# Sequence changes at the interface between a nanobody and a MoaD family protein

The surface that the nanobody covered on its target, a MoaD family protein from Coprothermobacter proteolyticus, was a patch of hydrophobic strand residues bordered by glycine-rich loops and a short helix. All structures and binding effects described here were computed rather than measured and, however plausible, remain predictions.

Target sequence: MKLEVEFFATLRLKLPKPTYEVDMPEGSTVKDLMRELDRITGQPVSEELFRGDEVIPGTVLLLNGKNILHLNGIHTPLEPGKVAVFPPVAGG

Starting nanobody sequence: QVQLQESGGGLVQAGGSLRLSCVASGRISSTDLWVWFRQAPGKERKFVAAILVEDALYAESVKGRFTISRDNAKNTVHLQMNSLKPEDTAVYYCHSDDVYTGDEYWGKGTQVTVSS

Computed backbone of the complex, before any changes:
């Protein structure tokens, strides 16, 4: 299945590209996607967003506009489409 | 509790413009996620646009025609809709996420009807 992943905020500055096209096996989860993104970017993207299997507070990961916090978190099944990734904002 | 109220919907001819507003009554953080969704009759609710802090994201079908913006001082988010098409006809819903607590809020929706 094809996904377009767009990175925002500090991740946009750290990564060589703001957008990646990723092809994932059917039945893959957000966890599988994080592993693949770490591999293709060469950066520990997953550690910016998750602590173990838990979403770091302030992380926003949208799967076709839906926040995974309201789905199944890191275990949310992937769908073809767009993924938007916002790391926690260092605002306070 | 946060309550969201949309406004600015209506009937407009194709090629026209509308500006939707969503105002929150209650505590909203400047780092909250705001999302516009729309639902045409008999269809699933679909993503339109989102804004988090200064970053905006758009569905491909509206990119270049719609602009999302926020006014933190007024706890308000706007959706400027230009070059409207009949396929943009839907009820538009405002959605807000507290990204730290996971609390989510929905407005009741505002009807947008684009006539040919």
């Amino acid at each position: 299945m094809k996904l377009e992943v767009e990175f925002f905020a500090t991740l946009r500055l750290k990564l060589p590209k703001p957008t990646y096209e990723v092809d994932m096996p059917e039945g893959s989860t957000v966890k599988d996607l994080m592993r693949e993104l770490d591999r293709i970017t060469g950066q520990p993207v997953s550690e910016e967003l998750f602590r173990g299997d838990e979403v770091i507070p302030g992380t926003v990961l949208l799967l076709n506009g839906k926040n995974i916090l309201h789905l199944n978190g890191i275990h949310t099944p992937l769908e073809p489409g767009k993924v938007a990734v916002f790391p926690p904002v260092a605002g306070g | 509790q946060v309550q969201l109220q949309e406004s600015g919907g209506g009937l407009v001819q194709a090629g026209g413009s509308l500006r939707l507003s969503c105002v929150a009554s209650g505590r909203i953080s400047s780092t909250d996620l705001w999302v516009w969704f729309r639902q045409a009759p008999g269809k699933e609710r679909k993503f339109v646009a989102a804004i988090l802090v200064e970053d905006a994201l758009y569905a491909e079908s509206v990119k270049g025609r719609f602009t999302i913006s926020r006014d933190n001082a007024k706890n308000t988010v706007h959706l400027q809709m230009n070059s409207l098409k009949p396929e943009d006809t839907a009820v538009y819903y405002c959605h807000s996420d507290d990204v730290y607590t996971g609390d989510e809020y929905w407005g009741k929706g505002t009807q947008v009807t684009v006539s040919s």

Residues were numbered sequentially along each chain, without an antibody numbering scheme. In the starting model, binder L52 and D55 in CDR2 lay against the patch formed by target F8, V60 and F86. In CDR3, D97 hydrogen-bonded to target N67 and H70, while V99 and Y100 met the target loop around G58. Framework F47 covered target N64 and G65. Each step introduced mutations into the template, the best design found up to that point.

## 1. D97E and V99P

D97E with V99P appeared to improve predicted binding, and the pair entered the template. Glutamate kept the hydrogen bonds to target N67 and H70 while shifting its packing from H70 to N67. Proline retained valine's backbone hydrogen bond with target G58 and its contact with G58 and V60. Longer reach or a stiffer CDR3 may have helped, but the mutations were not tested separately.

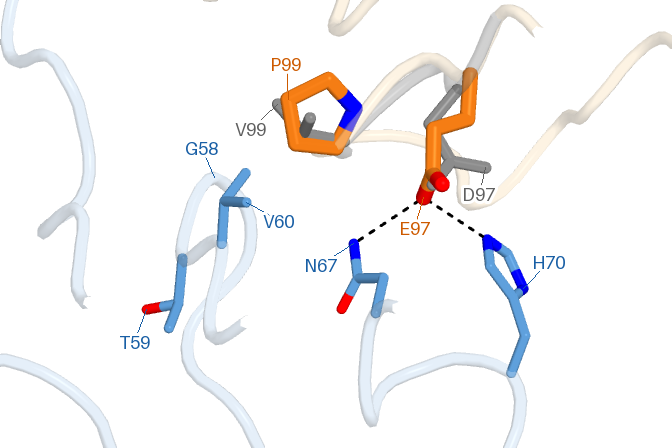
D97E and V99P with target G58, V60, N67 and H70, showing old side chains in gray, new ones in orange and target residues in blue. Dashes in these pictures mark polar contacts in a single prediction; the description keeps to bonds found in a majority of the models.

## 2. E104F

With E104F, predicted affinity was neither raised nor lowered, and the template was retained. Phenylalanine rested against target H70 as glutamate had, and binder E97 also came to pack there. An aromatic ring apparently offered no advantage beside this histidine.

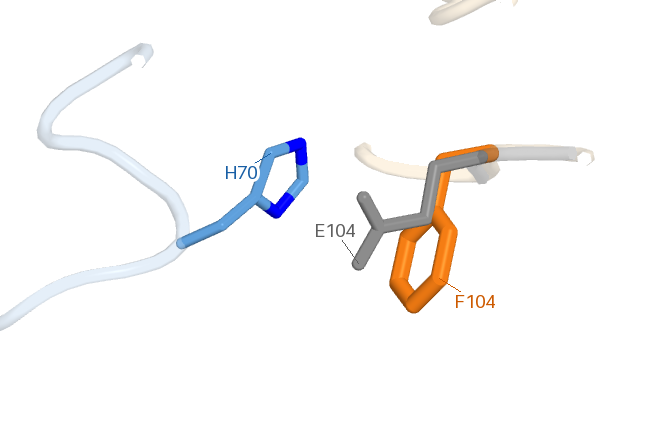
E104F beside target H70.

## 3. D55E

In terms of modelled binding, D55E was neither a gain nor a loss, and it was not adopted. The longer acid stayed on target F8, left F86 and hydrogen-bonded to the A9 backbone. The new bond may have offset the lost packing.

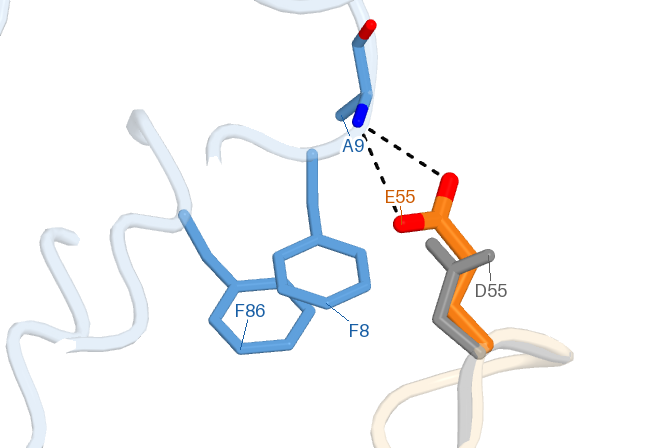
D55E with target F8, A9 and F86.

## 4. A50L and E97L

Once the binder acquired A50L and E97L, the complex was predicted to be far less stable, and the template stood. The variant could not be placed reliably on the target. Leucine could not supply E97's side-chain hydrogen bonds to target N67 and H70, a plausible cause, although enlarging A50, which had only grazed target L62, may also have crowded the interface.

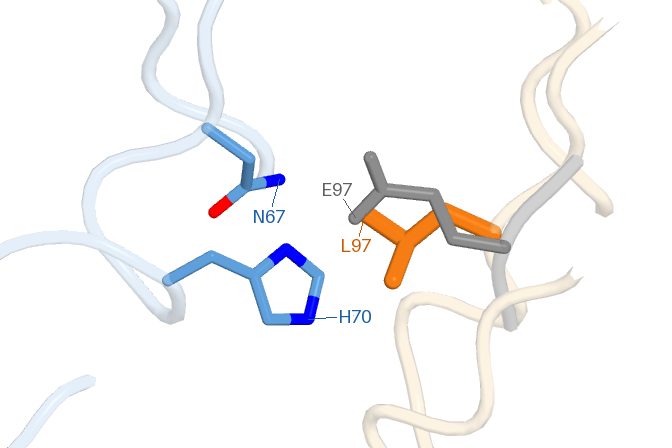
E97L with target N67 and H70.

## 5. D55G

Engineered into the template, D55G loosened predicted binding and was discarded. Aspartate had lain against target F8 and F86, whereas glycine made no lasting contact. A new contact between binder L57 and target A84 apparently did not compensate for the missing side chain.

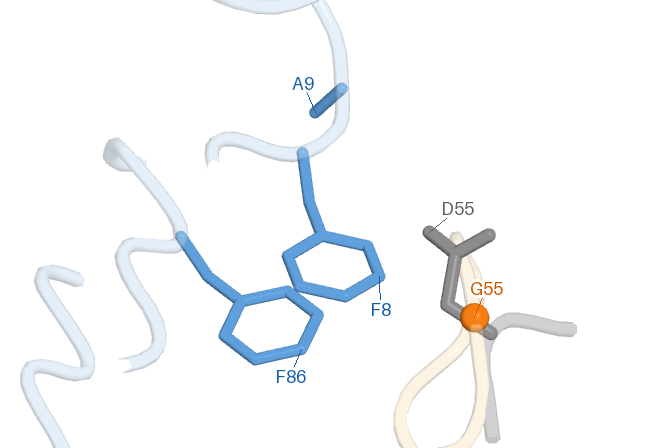
D55G with target F8, A9 and F86.

## 6. L33F and L52G

When L33F and L52G were made, predicted recognition deteriorated, and neither was kept. In CDR1, L33 had only brushed target V60 and L62, while phenylalanine packed against these and F86. Glycine, however, gave up L52's hold on target V60 and F86, and binder D55 and L57 also left F86. The losses in CDR2 may have outweighed the added ring.

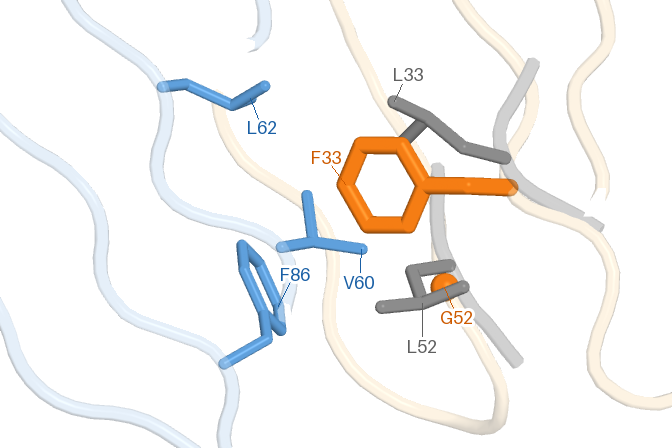
L33F and L52G with target V60, L62 and F86.

## 7. Y100S and G102S

Y100S with G102S appeared to impair modelled binding, leaving the template unchanged. Tyrosine had covered target P57 and G58 and hydrogen-bonded to the V89 backbone, whereas serine scarcely reached P57 and G58. Binder position 102 remained at the fringe of target L69 and H70. The visible loss was at position 100, though either mutation could have contributed.

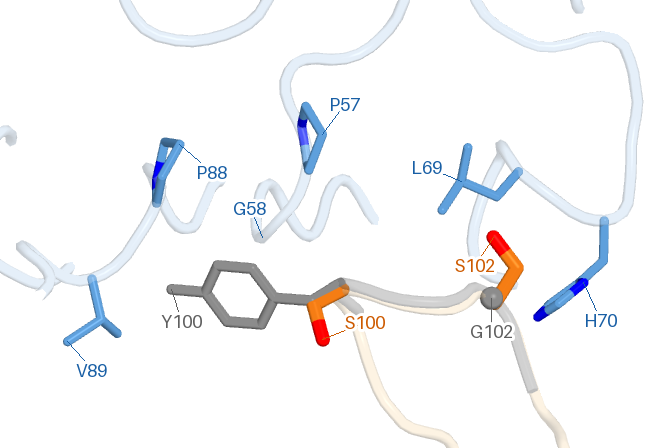
Y100S and G102S with target P57, G58, L69, H70 and V89.

## 8. P99K

With P99K, computed affinity was lowered relative to the template, so proline stayed. Lysine preserved the backbone hydrogen bond with target G58 and the packing against G58 and V60, and binder L57 gained target A84. These contacts did not explain the decline, which may have reflected the loss of proline's backbone constraint.

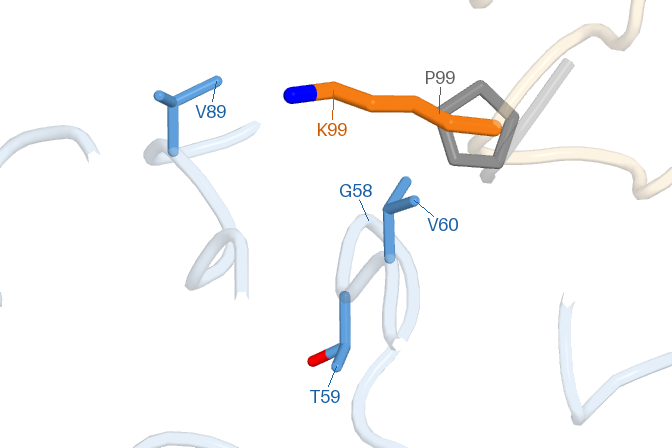
P99K with target G58, T59, V60 and V89.

## 9. P99G and Y100F

For predicted binding, P99G with Y100F was a large setback, and the pair was rejected. Glycine kept the backbone hydrogen bond with target G58 but no longer packed against G58 or V60. Phenylalanine still covered target P57 and G58 but lacked the hydroxyl that had bonded to V89. Reduced packing and a more flexible CDR3 may have outweighed new contacts from binder L57 and G102.

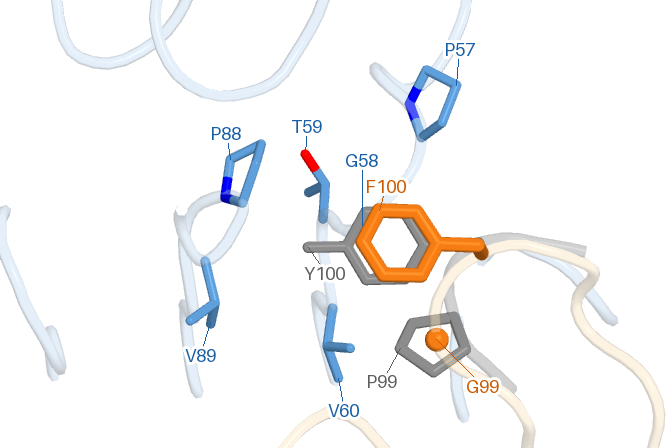
P99G and Y100F with target P57, G58, V60 and V89.

## 10. E97F and P99S

With E97F and P99S in the binder, the complex was expected to be much less stable, and the template was retained. No dependable binding arrangement emerged. Phenylalanine could not reproduce glutamate's hydrogen bonds to target N67 and H70, and serine lacked the ring that had rested on target G58 and V60. Either loss could have mattered.

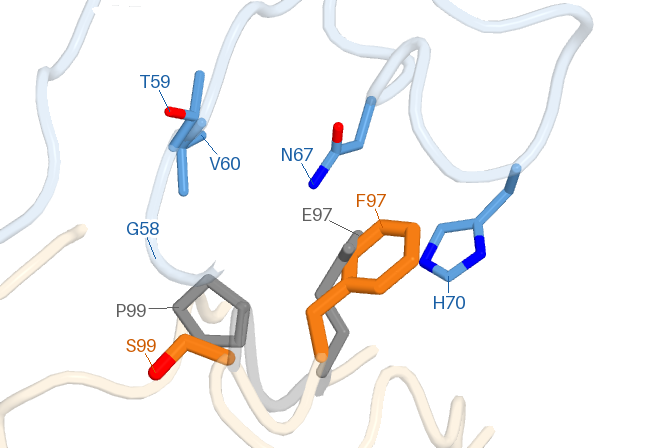
E97F and P99S laid onto the template's pose, with target G58, V60, N67 and H70.

## 11. L52Y and G102R

Introduced together, L52Y and G102R weakened predicted binding and were dropped. Tyrosine kept leucine's contacts with target V60 and F86, reached V89 and hydrogen-bonded to the G58 backbone. Arginine lay against target L69, which glycine had hardly met. The added contacts did not account for the result, though burying polar groups may have carried a cost.

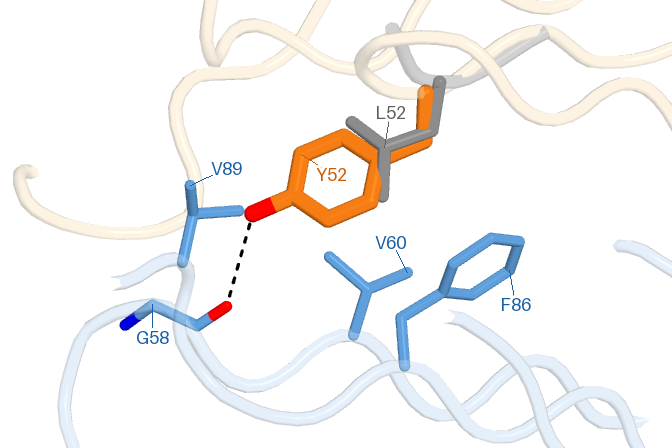
L52Y with target G58, V60, F86 and V89.

## 12. L33K

When L33K was made, modelled recognition deteriorated sharply, and leucine was retained. The variant's position on the target was uncertain. Although L33 had made only slight contact with target V60 and L62, a lysine there would probably have had to shed water beside nonpolar residues that could not compensate its charge.

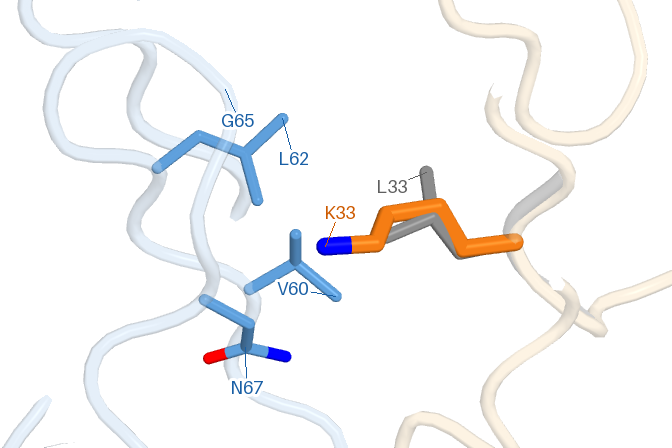
L33K laid onto the template's pose, with target V60, L62, G65 and N67.

## 13. L57A

L57A appeared to strengthen predicted binding and was carried forward. Leucine had contacted target L62 and F86, whereas alanine sat against F8. Elsewhere, binder L33 closed onto target V60, binder D55 hydrogen-bonded to the backbone of target A9, and the backbone of binder Y58 bonded to target K82. The smaller side chain may have let its neighbours settle closer to the surface.

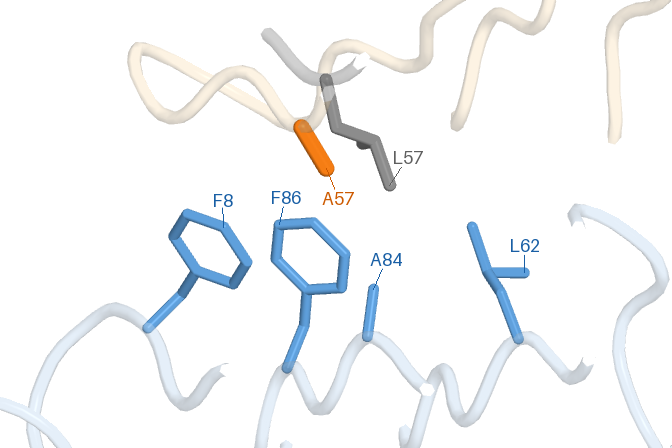
L57A with target F8, L62, A84 and F86.

## 14. V53L and G102L

With V53L and G102L, predicted affinity was raised, and this variant became the template. L53 contacted target V89 as valine had, while L102 turned a marginal approach to target L69 into hydrophobic packing. Binder F37 also gained target K66. Meanwhile, binder P99 lost its hydrogen bond and packing with target G58, and binder Y100 its bond to target V89. The leucine contact at the helix offered a plausible explanation, but neither mutation was isolated.

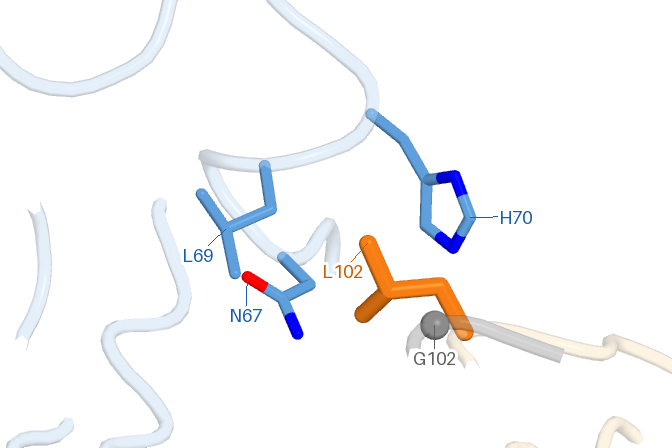
G102L with target N67, L69 and H70.

## 15. Y100F

In computed binding, Y100F was neither an advance nor a retreat, and tyrosine remained. Phenylalanine kept target P57 and G58 and added V89 and G91, while binder L52 also reached target V89. The hydroxyl seemed dispensable, consistent with its hydrogen bond already being absent from this template.

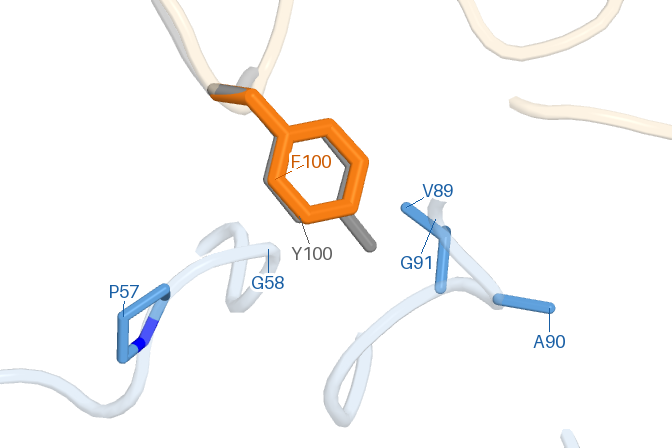
Y100F with target P57, G58, V89 and G91.

## 16. E97T and Y100I

After the binder acquired E97T and Y100I, the modelled complex was less stable, and the pair was set aside. Threonine touched target H70 but lost glutamate's hydrogen bonds to N67 and H70. Isoleucine kept target P57 but not G58. New contacts between binder L102 and target H70 did not make up the difference. The missing hydrogen bonds were a likely, though unproven, cause.

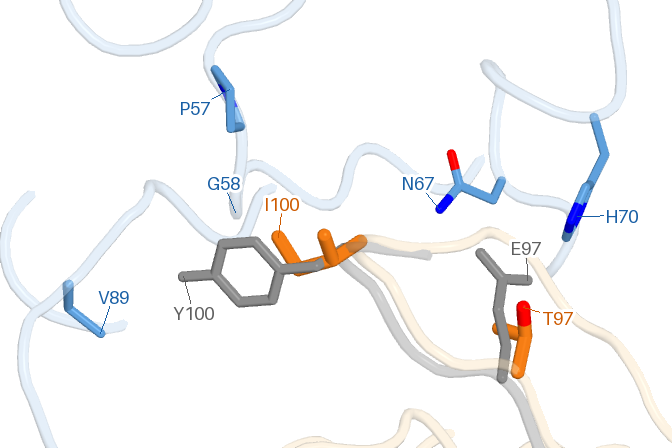
E97T and Y100I with target P57, G58, N67 and H70.

## 17. Y100R and E104N

Engineered into the template, Y100R and E104N preserved predicted binding but were not adopted. Arginine made no persistent contact in place of tyrosine's with target P57 and G58, and asparagine largely withdrew from target H70. Binder L102 gained target H70, while binder L33 lost target V60. This tolerance suggested that positions 100 and 104 contributed little in this template.

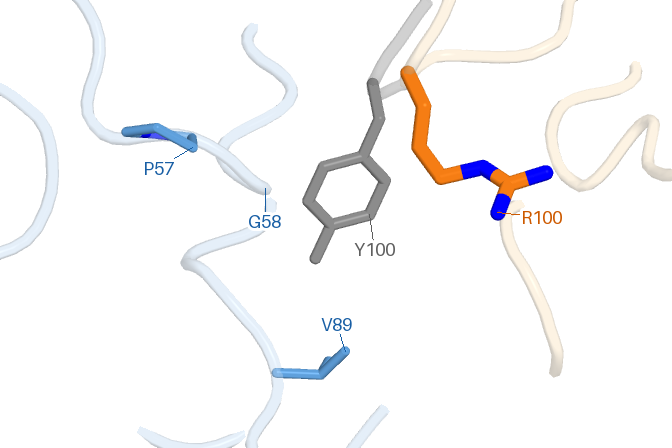
Y100R with target P57, G58 and V89.

## 18. L33Y and D55L

When L33Y and D55L were made, predicted recognition deteriorated greatly, and the template stood. Tyrosine stayed on target V60 and L62 and hydrogen-bonded to N67, while leucine kept target F8 and F86 and added A9. Binder E97 lost its packing against target N67, perhaps through crowding by the tyrosine, but the contacts poorly explained so large a decline.

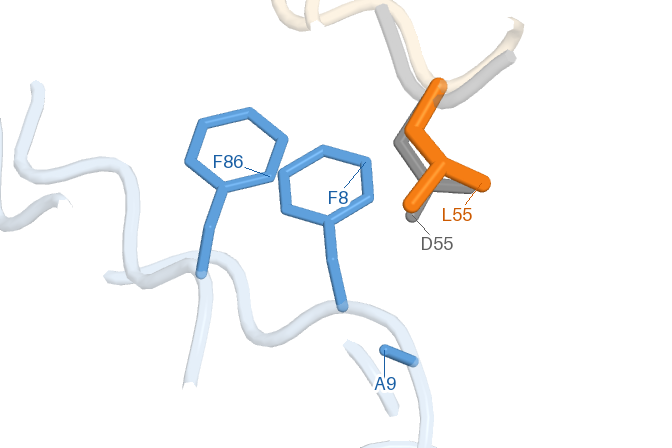
D55L with target F8, A9 and F86.

## 19. A56F and P99L

A56F with P99L appeared to impair predicted binding severely, and neither was kept. Phenylalanine, like alanine, only skimmed target F8, and leucine met target V60 as proline had. Binder L33 lost target V60 and binder Y100 lost target G58, although the backbone of binder L102 bonded to target H70. CDR3 may have shifted without its proline, but a cost from the bulkier residue 56 could not be excluded.

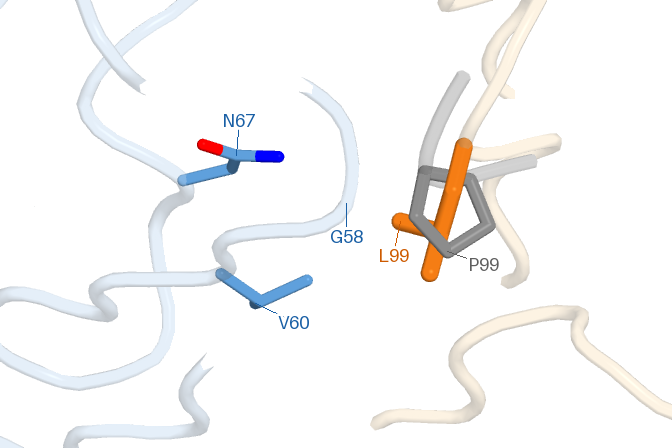
P99L with target G58, V60 and N67.

## The resulting design

The best design was the template established in step 14. It carried V53L, L57A, D97E, V99P and G102L, had a confidently modelled interface, and was predicted to bind far better than the starting nanobody.

Final nanobody sequence: QVQLQESGGGLVQAGGSLRLSCVASGRISSTDLWVWFRQAPGKERKFVAAILLEDAAYAESVKGRFTISRDNAKNTVHLQMNSLKPEDTAVYYCHSEDPYTLDEYWGKGTQVTVSS

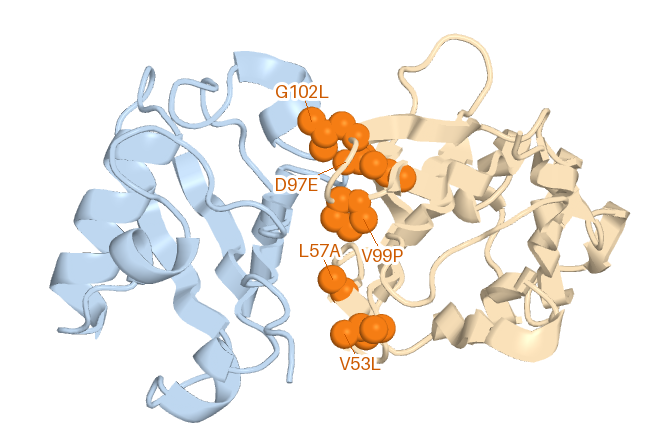
The final complex, with the target in pale blue, the binder in pale orange and side chains that differ from the start as orange spheres.

## What the target asked of a binder

The predictions favored moderately sized aliphatic side chains over target V60, L62 and F86, supplied by binder L33 and L52. Nearby, they preferred alanine to leucine at binder position 57, and aspartate or glutamate to glycine at position 55. Leucines at binder positions 53 and 102, facing target V89 and L69 respectively, were favored as a pair.

In CDR3, the preferred combination was glutamate at 97, hydrogen-bonding to target N67 and H70, and proline at 99, against target V60. Every variant that replaced either fared worse, although only P99K was tested alone. Binder positions 100 and 104 were more permissive, accepting phenylalanine individually or arginine and asparagine together.

The clearest changes to avoid were lysine at binder position 33 or 99 and glycine at 55. Paired mutations also cautioned, less directly, against aromatic residues at 33 and 52 and nonpolar ones at 97. Added contacts did not reliably improve predicted binding, which seemed to depend more on matching side-chain size and polarity to each part of the surface.